Mutating a minibinder against an SRPBCC domain protein

The target was an SRPBCC domain-containing protein from Bacteroidota.

Target sequence: MFQIFHDVDIKASASDIYKMITTEEGLNIWWTTKSSGTPQINQQYNFYFTDDYDWYARVIDCETDKFINFKLEKADKDWISTSLKFEIIPKDTTTNMLRFEHIGWKQANDHFRRTNFCWGQYLAIMKKWLEK

Starting binder sequence: SQKERLREALLRLKPVVGPAARAFIEEQLEELDSGDFDDDAEGMSDEEFEEYRDFVFSRVLKYMAFDYMFSR

Every structure and binding effect described here is a computational prediction, and none was measured.

The first variant combined K62->N, in the binder's fourth helix, with S71->Y, in its tail, and its predicted binding was far inferior to that of the starting design, the initial incumbent. Lysine had reached along the target's W30, W31 and Y122 to hydrogen bond with the backbone of N28 and T32. The shorter asparagine bonded to the backbone of W30 and W31 instead. Tyrosine met the target's Y53, but the tail's backbone bond to R114 disappeared. Either mutation could have been responsible.

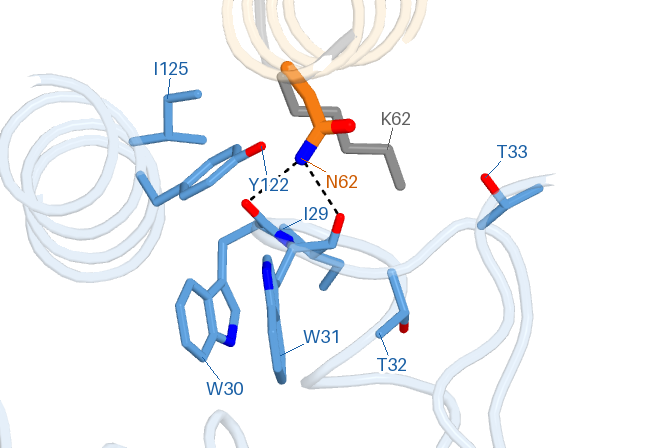
K62->N near the target's W30, W31, T32 and Y122, with the old side chain in gray, the new one in orange and target residues in blue. In every panel, a dashed line is a polar contact in that particular model; a bond that most other predictions lack is treated as absent in the text.

F70->A with R72->E appeared severely detrimental to modelled binding. F70, at the end of the fourth helix, had nestled among the target's Y53, W55, D76 and H111, whereas alanine reached only Y53. R72 had merely grazed the target's R114, so emptying the largely aromatic pocket seems the likelier cause, though the mutations were not separated.

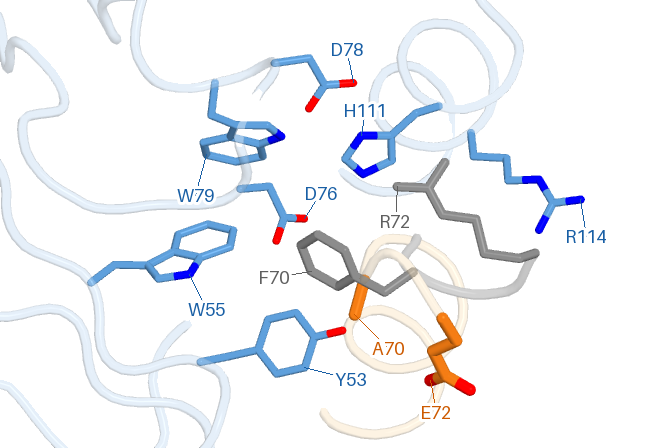
F70->A and R72->E with the target's Y53, W55, D76, H111 and R114.

The call for A20->E with F55->A was that predicted binding went up. Glutamate extended from the second helix to the target's T50, which alanine had not reached. In the fourth helix, removing the ring at 55 gave up a contact with the target's W129, and the binder's Y63 lost its hydrogen bond to the target's T33. Those contacts were apparently dispensable. Both mutations were carried forward.

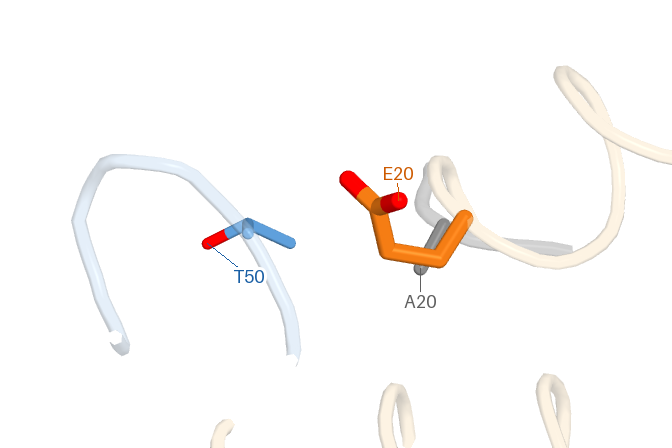
A20->E beside the target's T50.

After F70->M, the binder showed parity in computed affinity with the incumbent, which stayed in place. Methionine touched the same target residues as phenylalanine: Y53, W55, D76 and H111. This suggests that a large, flexible hydrophobic side chain can stand in for the ring.

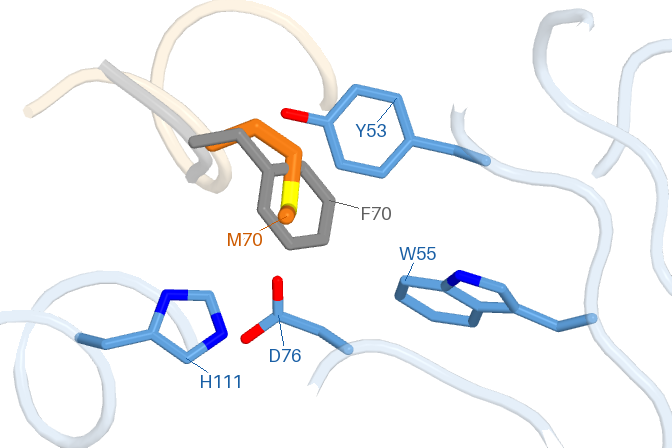
F70->M among the target's Y53, W55, D76 and H111.

The variant with A65->K and Y68->A performed far worse than the incumbent in the predictions. In the fourth helix, A65 had sat close against the target's C118, Q121 and Y122, while Y68 covered R114, F117 and C118. The variant could not be placed reliably on the target, so its contacts are unknown. Crowding by lysine and loss of the tyrosine's surface are both plausible explanations.

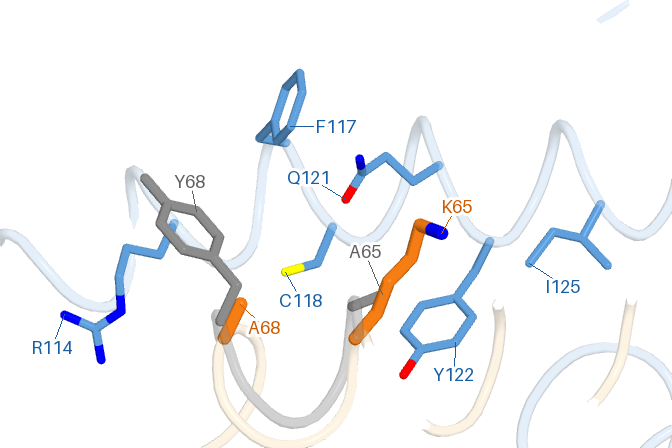
A65->K and Y68->A with the target's R114, F117, C118, Q121 and Y122.

With L61->Q and Y63->I, both in the fourth helix, predicted affinity probably sank below the incumbent's. Glutamine leaned more fully on the target's I125 than leucine had, while isoleucine lost tyrosine's faint touch on T33. The binder's D54 even gained a salt bridge to the target's K132. These contacts do not readily explain the decline.

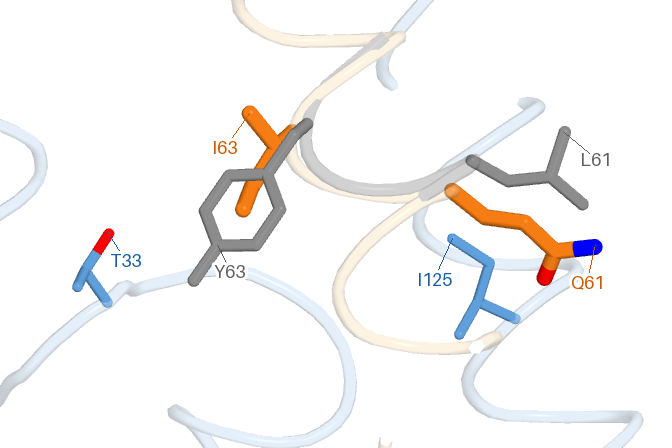
L61->Q and Y63->I near the target's T33 and I125.

The F66->I and F70->Y variant was set against the incumbent, and its computed binding was far inferior. F66, also in the fourth helix, had rested against the target's F49, T50 and Y53. No dependable binding arrangement emerged for the variant. Isoleucine's branched shape may have fitted poorly, or tyrosine's hydroxyl may have been unwelcome in the neighboring pocket.

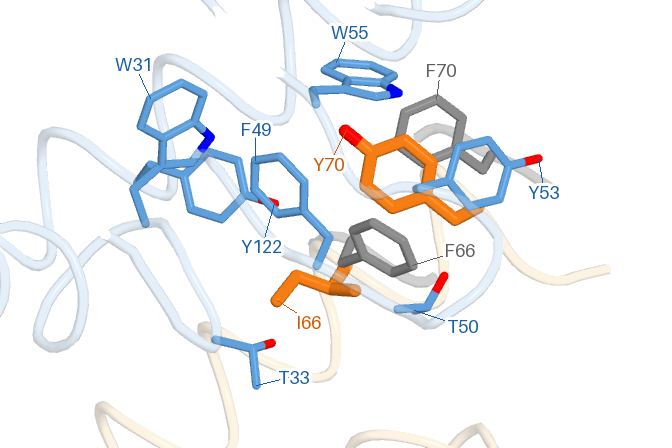
F66->I and F70->Y with the target's F49, T50, Y53, W55 and Y122.

M69->Y appeared strongly detrimental to predicted binding. Methionine had reached from the fourth helix to the target's W79, T115, C118 and Y122. Tyrosine formed hydrogen bonds with D76, W79 and H111 but lost Y122, and the binder's E20, K62 and A65 each gave up a contact. The rigid ring may have shifted the binder, and new polar bonds buried in a pocket do not necessarily repay the cost of displacing water.

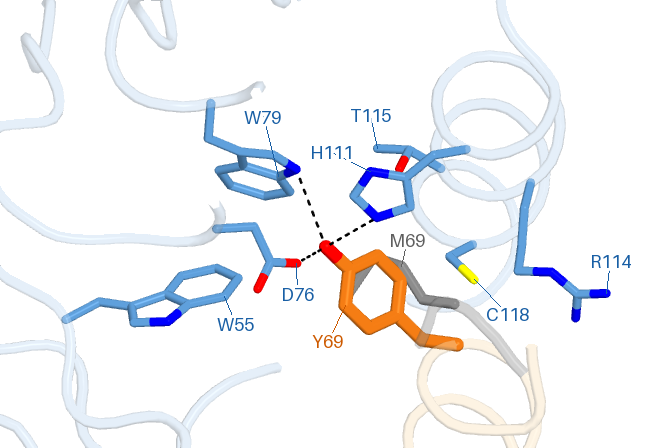
M69->Y among the target's W55, D76, W79, H111, T115 and C118.

For E20->K with F70->M, the prediction was that binding went down. Lysine only skimmed the target's T33, F49 and T50, and this time methionine held only Y53. Because F70->M alone had been neutral, the charge reversal at 20, or its combination with methionine, was the likely cause.

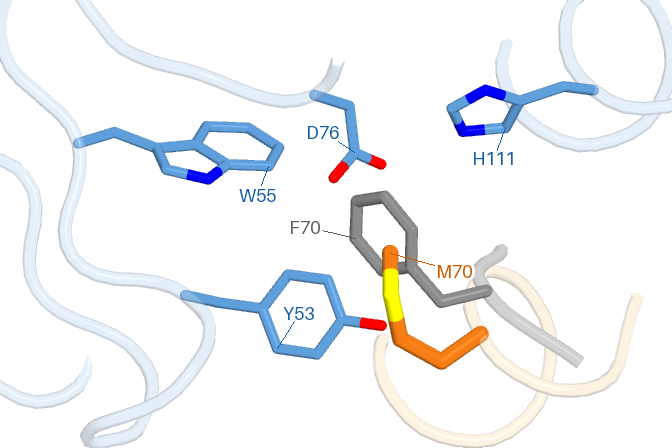
F70->M with the target's Y53, W55, D76 and H111.

After Y63->F and F66->W, the binder showed a loss in modelled affinity. Phenylalanine at 63 made no lasting contact. Tryptophan kept the target's F49 but left T50 and Y53, turning toward T32 and T33 and hydrogen bonding to the backbone of W31. The bigger ring seemed to need a different seat, though its effect was not isolated.

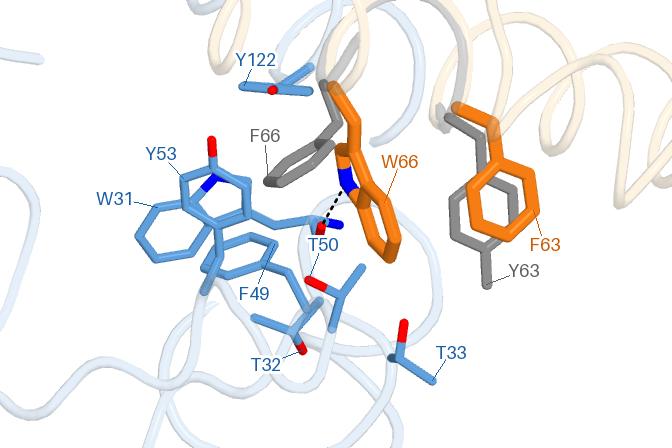
F66->W and Y63->F near the target's W31, T32, T33, F49, T50 and Y53.

The F66->L variant was predicted to perform far worse than the incumbent. Leucine preserved the contact with the target's F49 and the backbone bond to Y122, but missed T50 and Y53. The binder's A65, Y68 and M69 also lost contacts. As a lone mutation, it suggests that hydrophobicity was insufficient here, and that phenylalanine's flat shape helped seat the helix.

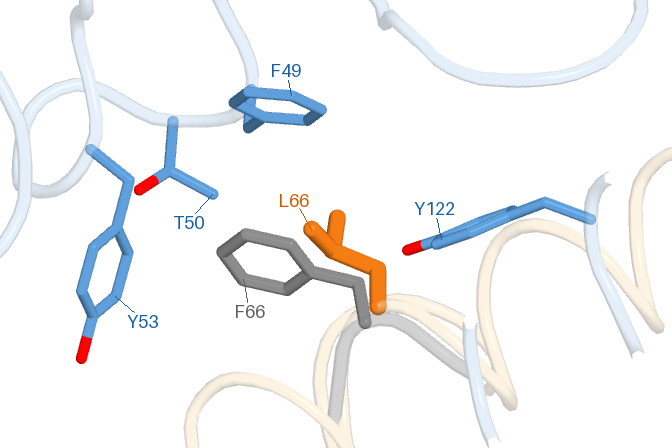
F66->L with the target's F49, T50, Y53 and Y122.

With E20->Y and F66->W, computed affinity probably fell below the incumbent's. Tyrosine maintained the contact with the target's T50. Tryptophan again swung toward W31, T32 and T33, and the binder's K62 again parted from the target's Y122. Seeing this rearrangement with different partner mutations points to tryptophan as a poor fit.

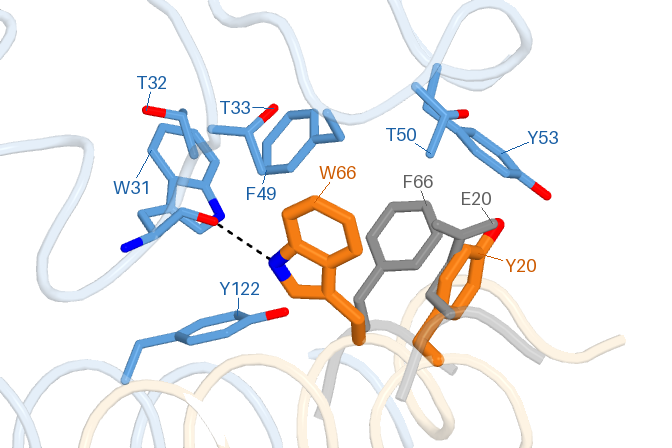
F66->W and E20->Y near the target's W31, T32, T33, F49 and T50.

The R59->Q variant was compared with the incumbent, and its predicted binding was superior. Arginine, in the fourth helix, had found no stable partner on the target. Glutamine hydrogen bonded to the backbone of the target's I29, close to where the binder's K62 was anchored. The shorter, neutral amide probably suited that stretch of backbone better, and the mutation was kept.

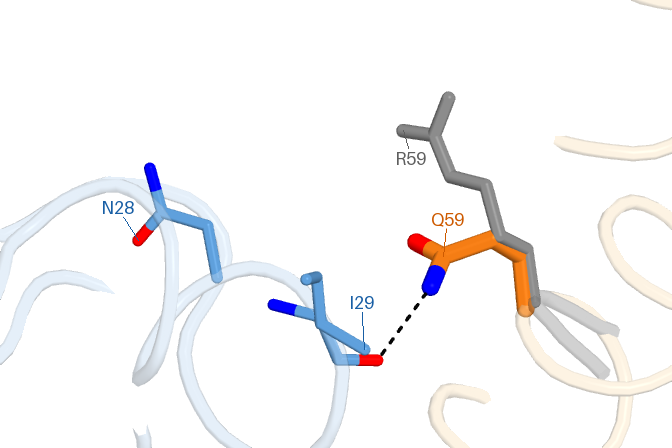
R59->Q beside the target's N28 and I29.

D54->S with A65->T appeared beneficial to modelled binding. Threonine retained alanine's contacts with the target's C118 and Y122 and added a hydrogen bond to Q121. Serine, earlier in the same helix, lightly brushed the target's K128, while the binder's S71 lost its bonds to R114. The new hydrogen bond is an appealing explanation, but the credit cannot be divided. Both mutations joined the incumbent.

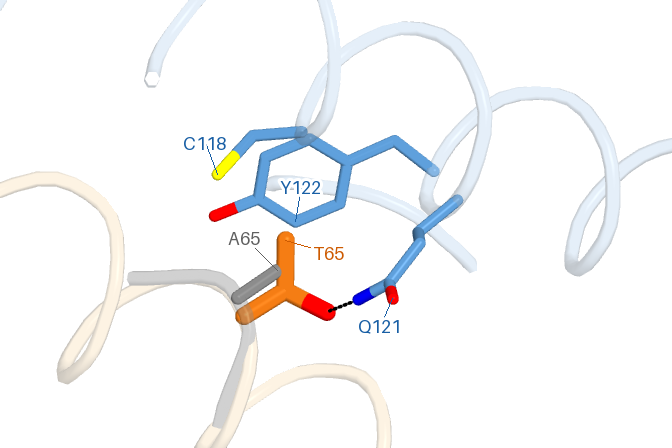
A65->T against the target's C118, Q121 and Y122.

The call for Y63->V with F66->L was that predicted binding went sharply down. Valine lost the slight contact with the target's T33, and leucine once more missed T50 and Y53. The binder's M69 also let go of the target's H111 and T115. The result resembled that of F66->L alone, so valine offered no evident rescue.

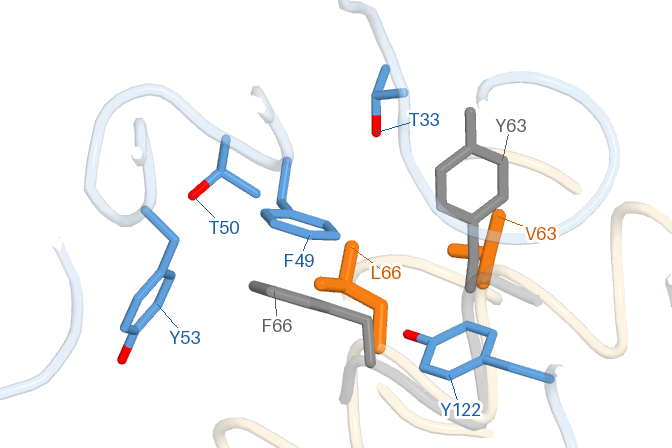
F66->L and Y63->V near the target's T33, F49, T50 and Y53.

After Y63->F and F66->V, the binder showed a loss in computed affinity. Phenylalanine at 63 settled against the target's T33, but valine held only F49, and the backbone bond to Y122 was gone. The drop was milder than in the leucine variants despite valine being smaller, so size at 66 alone cannot explain the pattern.

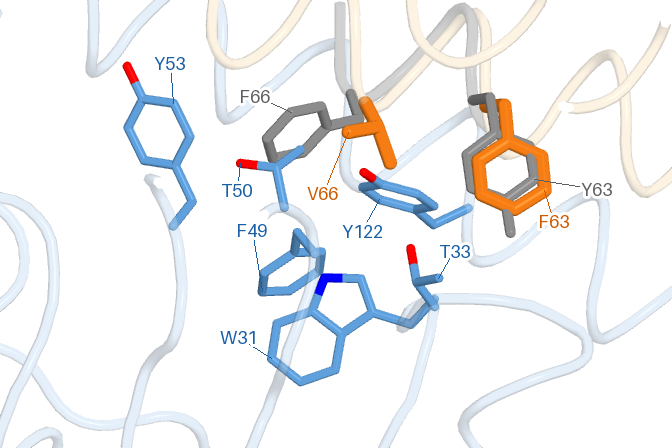
F66->V and Y63->F with the target's T33, F49, T50, Y53 and Y122.

The variant with K62->L and F66->L performed far worse than the incumbent in the model. Leucine at 62 still touched the target's W30 and Y122 but had no amino group to bond with the backbone of N28 and T32. The binder's Q59 also lost its bond to the target's I29. Leucine at 66 reached Y53 this time, though not T50. Since F66->L had been so costly alone, the share due to K62->L is unclear.

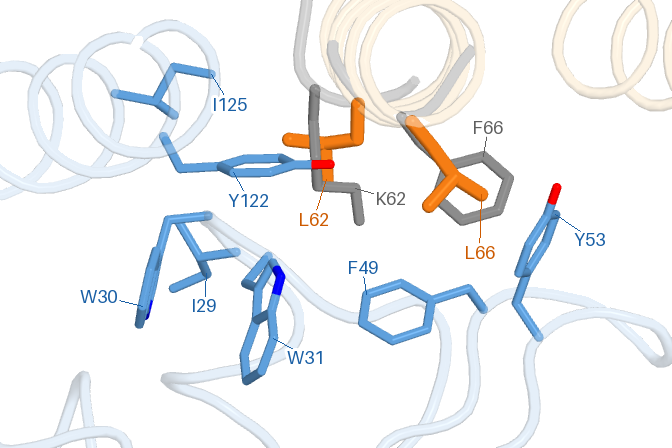
K62->L and F66->L among the target's W30, W31, F49, Y53 and Y122.

With Q59->H and T65->V, predicted affinity probably slipped below the incumbent's. Histidine only grazed the target's N28 and lost the bond to I29. Valine, nearly threonine's shape but lacking its hydroxyl, touched the target's C118, Q121 and Y122 without hydrogen bonding. The result supports the value of these polar contacts without revealing which mattered more.

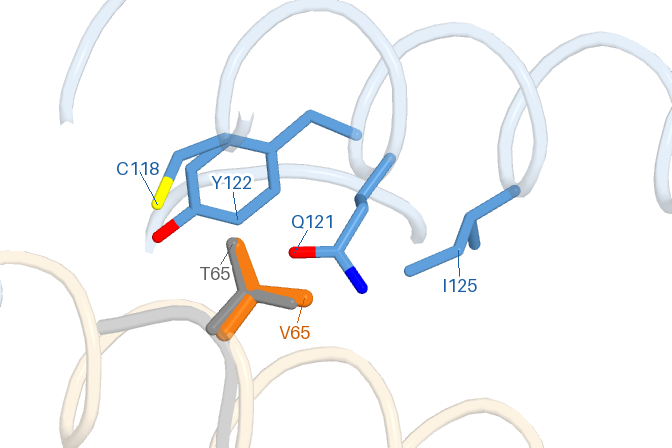
T65->V against the target's C118, Q121 and Y122.

The E20->T and L61->F variant was set against the incumbent, and its predicted binding was indistinguishable. Threonine loosened the contact with the target's T50, while phenylalanine kept I125 and added Q121. Both positions may be tolerant, or a loss and a gain may have cancelled. Neither mutation was retained.

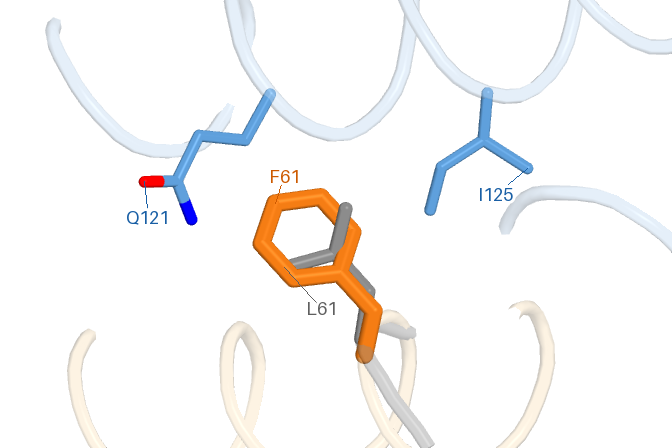
L61->F beside the target's Q121 and I125.

The best design overall carried A20->E, D54->S, F55->A, R59->Q and A65->T. It was predicted to bind far better than the starting design, with a confidently modelled interface.

Final binder sequence: SQKERLREALLRLKPVVGPEARAFIEEQLEELDSGDFDDDAEGMSDEEFEEYRSAVFSQVLKYMTFDYMFSR

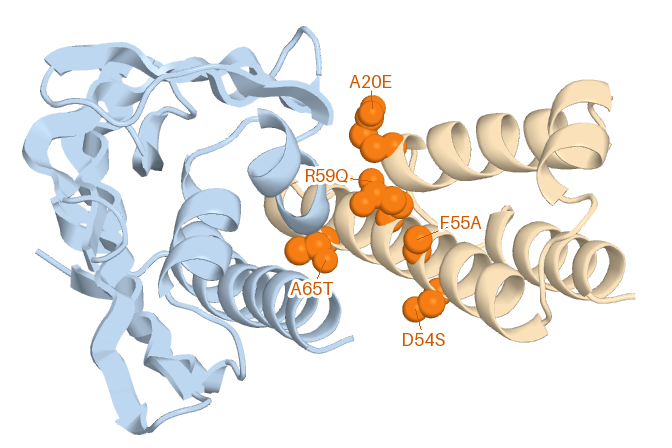
The final complex, with the target in pale blue, the binder in pale orange and side chains that differ from the start as orange spheres.

The predictions favor a binder whose fourth helix presents a closely fitted hydrophobic face. That means phenylalanine at 66 against the target's F49, T50 and Y53, flexible methionine at 69 against W79, T115, C118 and Y122, and phenylalanine or methionine at 70 in the pocket lined by Y53, W55, D76 and H111. The binder's Y68, covering the target's R114, F117 and C118, also looks worth keeping, although it was never changed alone.

Beside that face, the predictions favor well-placed hydrogen bonds: glutamine at 59 to the target's I29 backbone and, on evidence from paired mutations, lysine at 62 to the N28 and T32 backbone and threonine at 65 to Q121. At the edges, glutamate at 20 met the target's T50, leucine or phenylalanine at 61 met I125, and no ring was needed at 55.

The clearest things to avoid are leucine at 66 and tyrosine at 69. Every other replacement tried at 66 also came in a variant with weaker predicted binding, as did alanine or tyrosine at 70, lysine at 20 or 65, and removal of the lysine at 62. Extra contacts were no guarantee of a predicted gain, especially when the central side chains lost their original fit.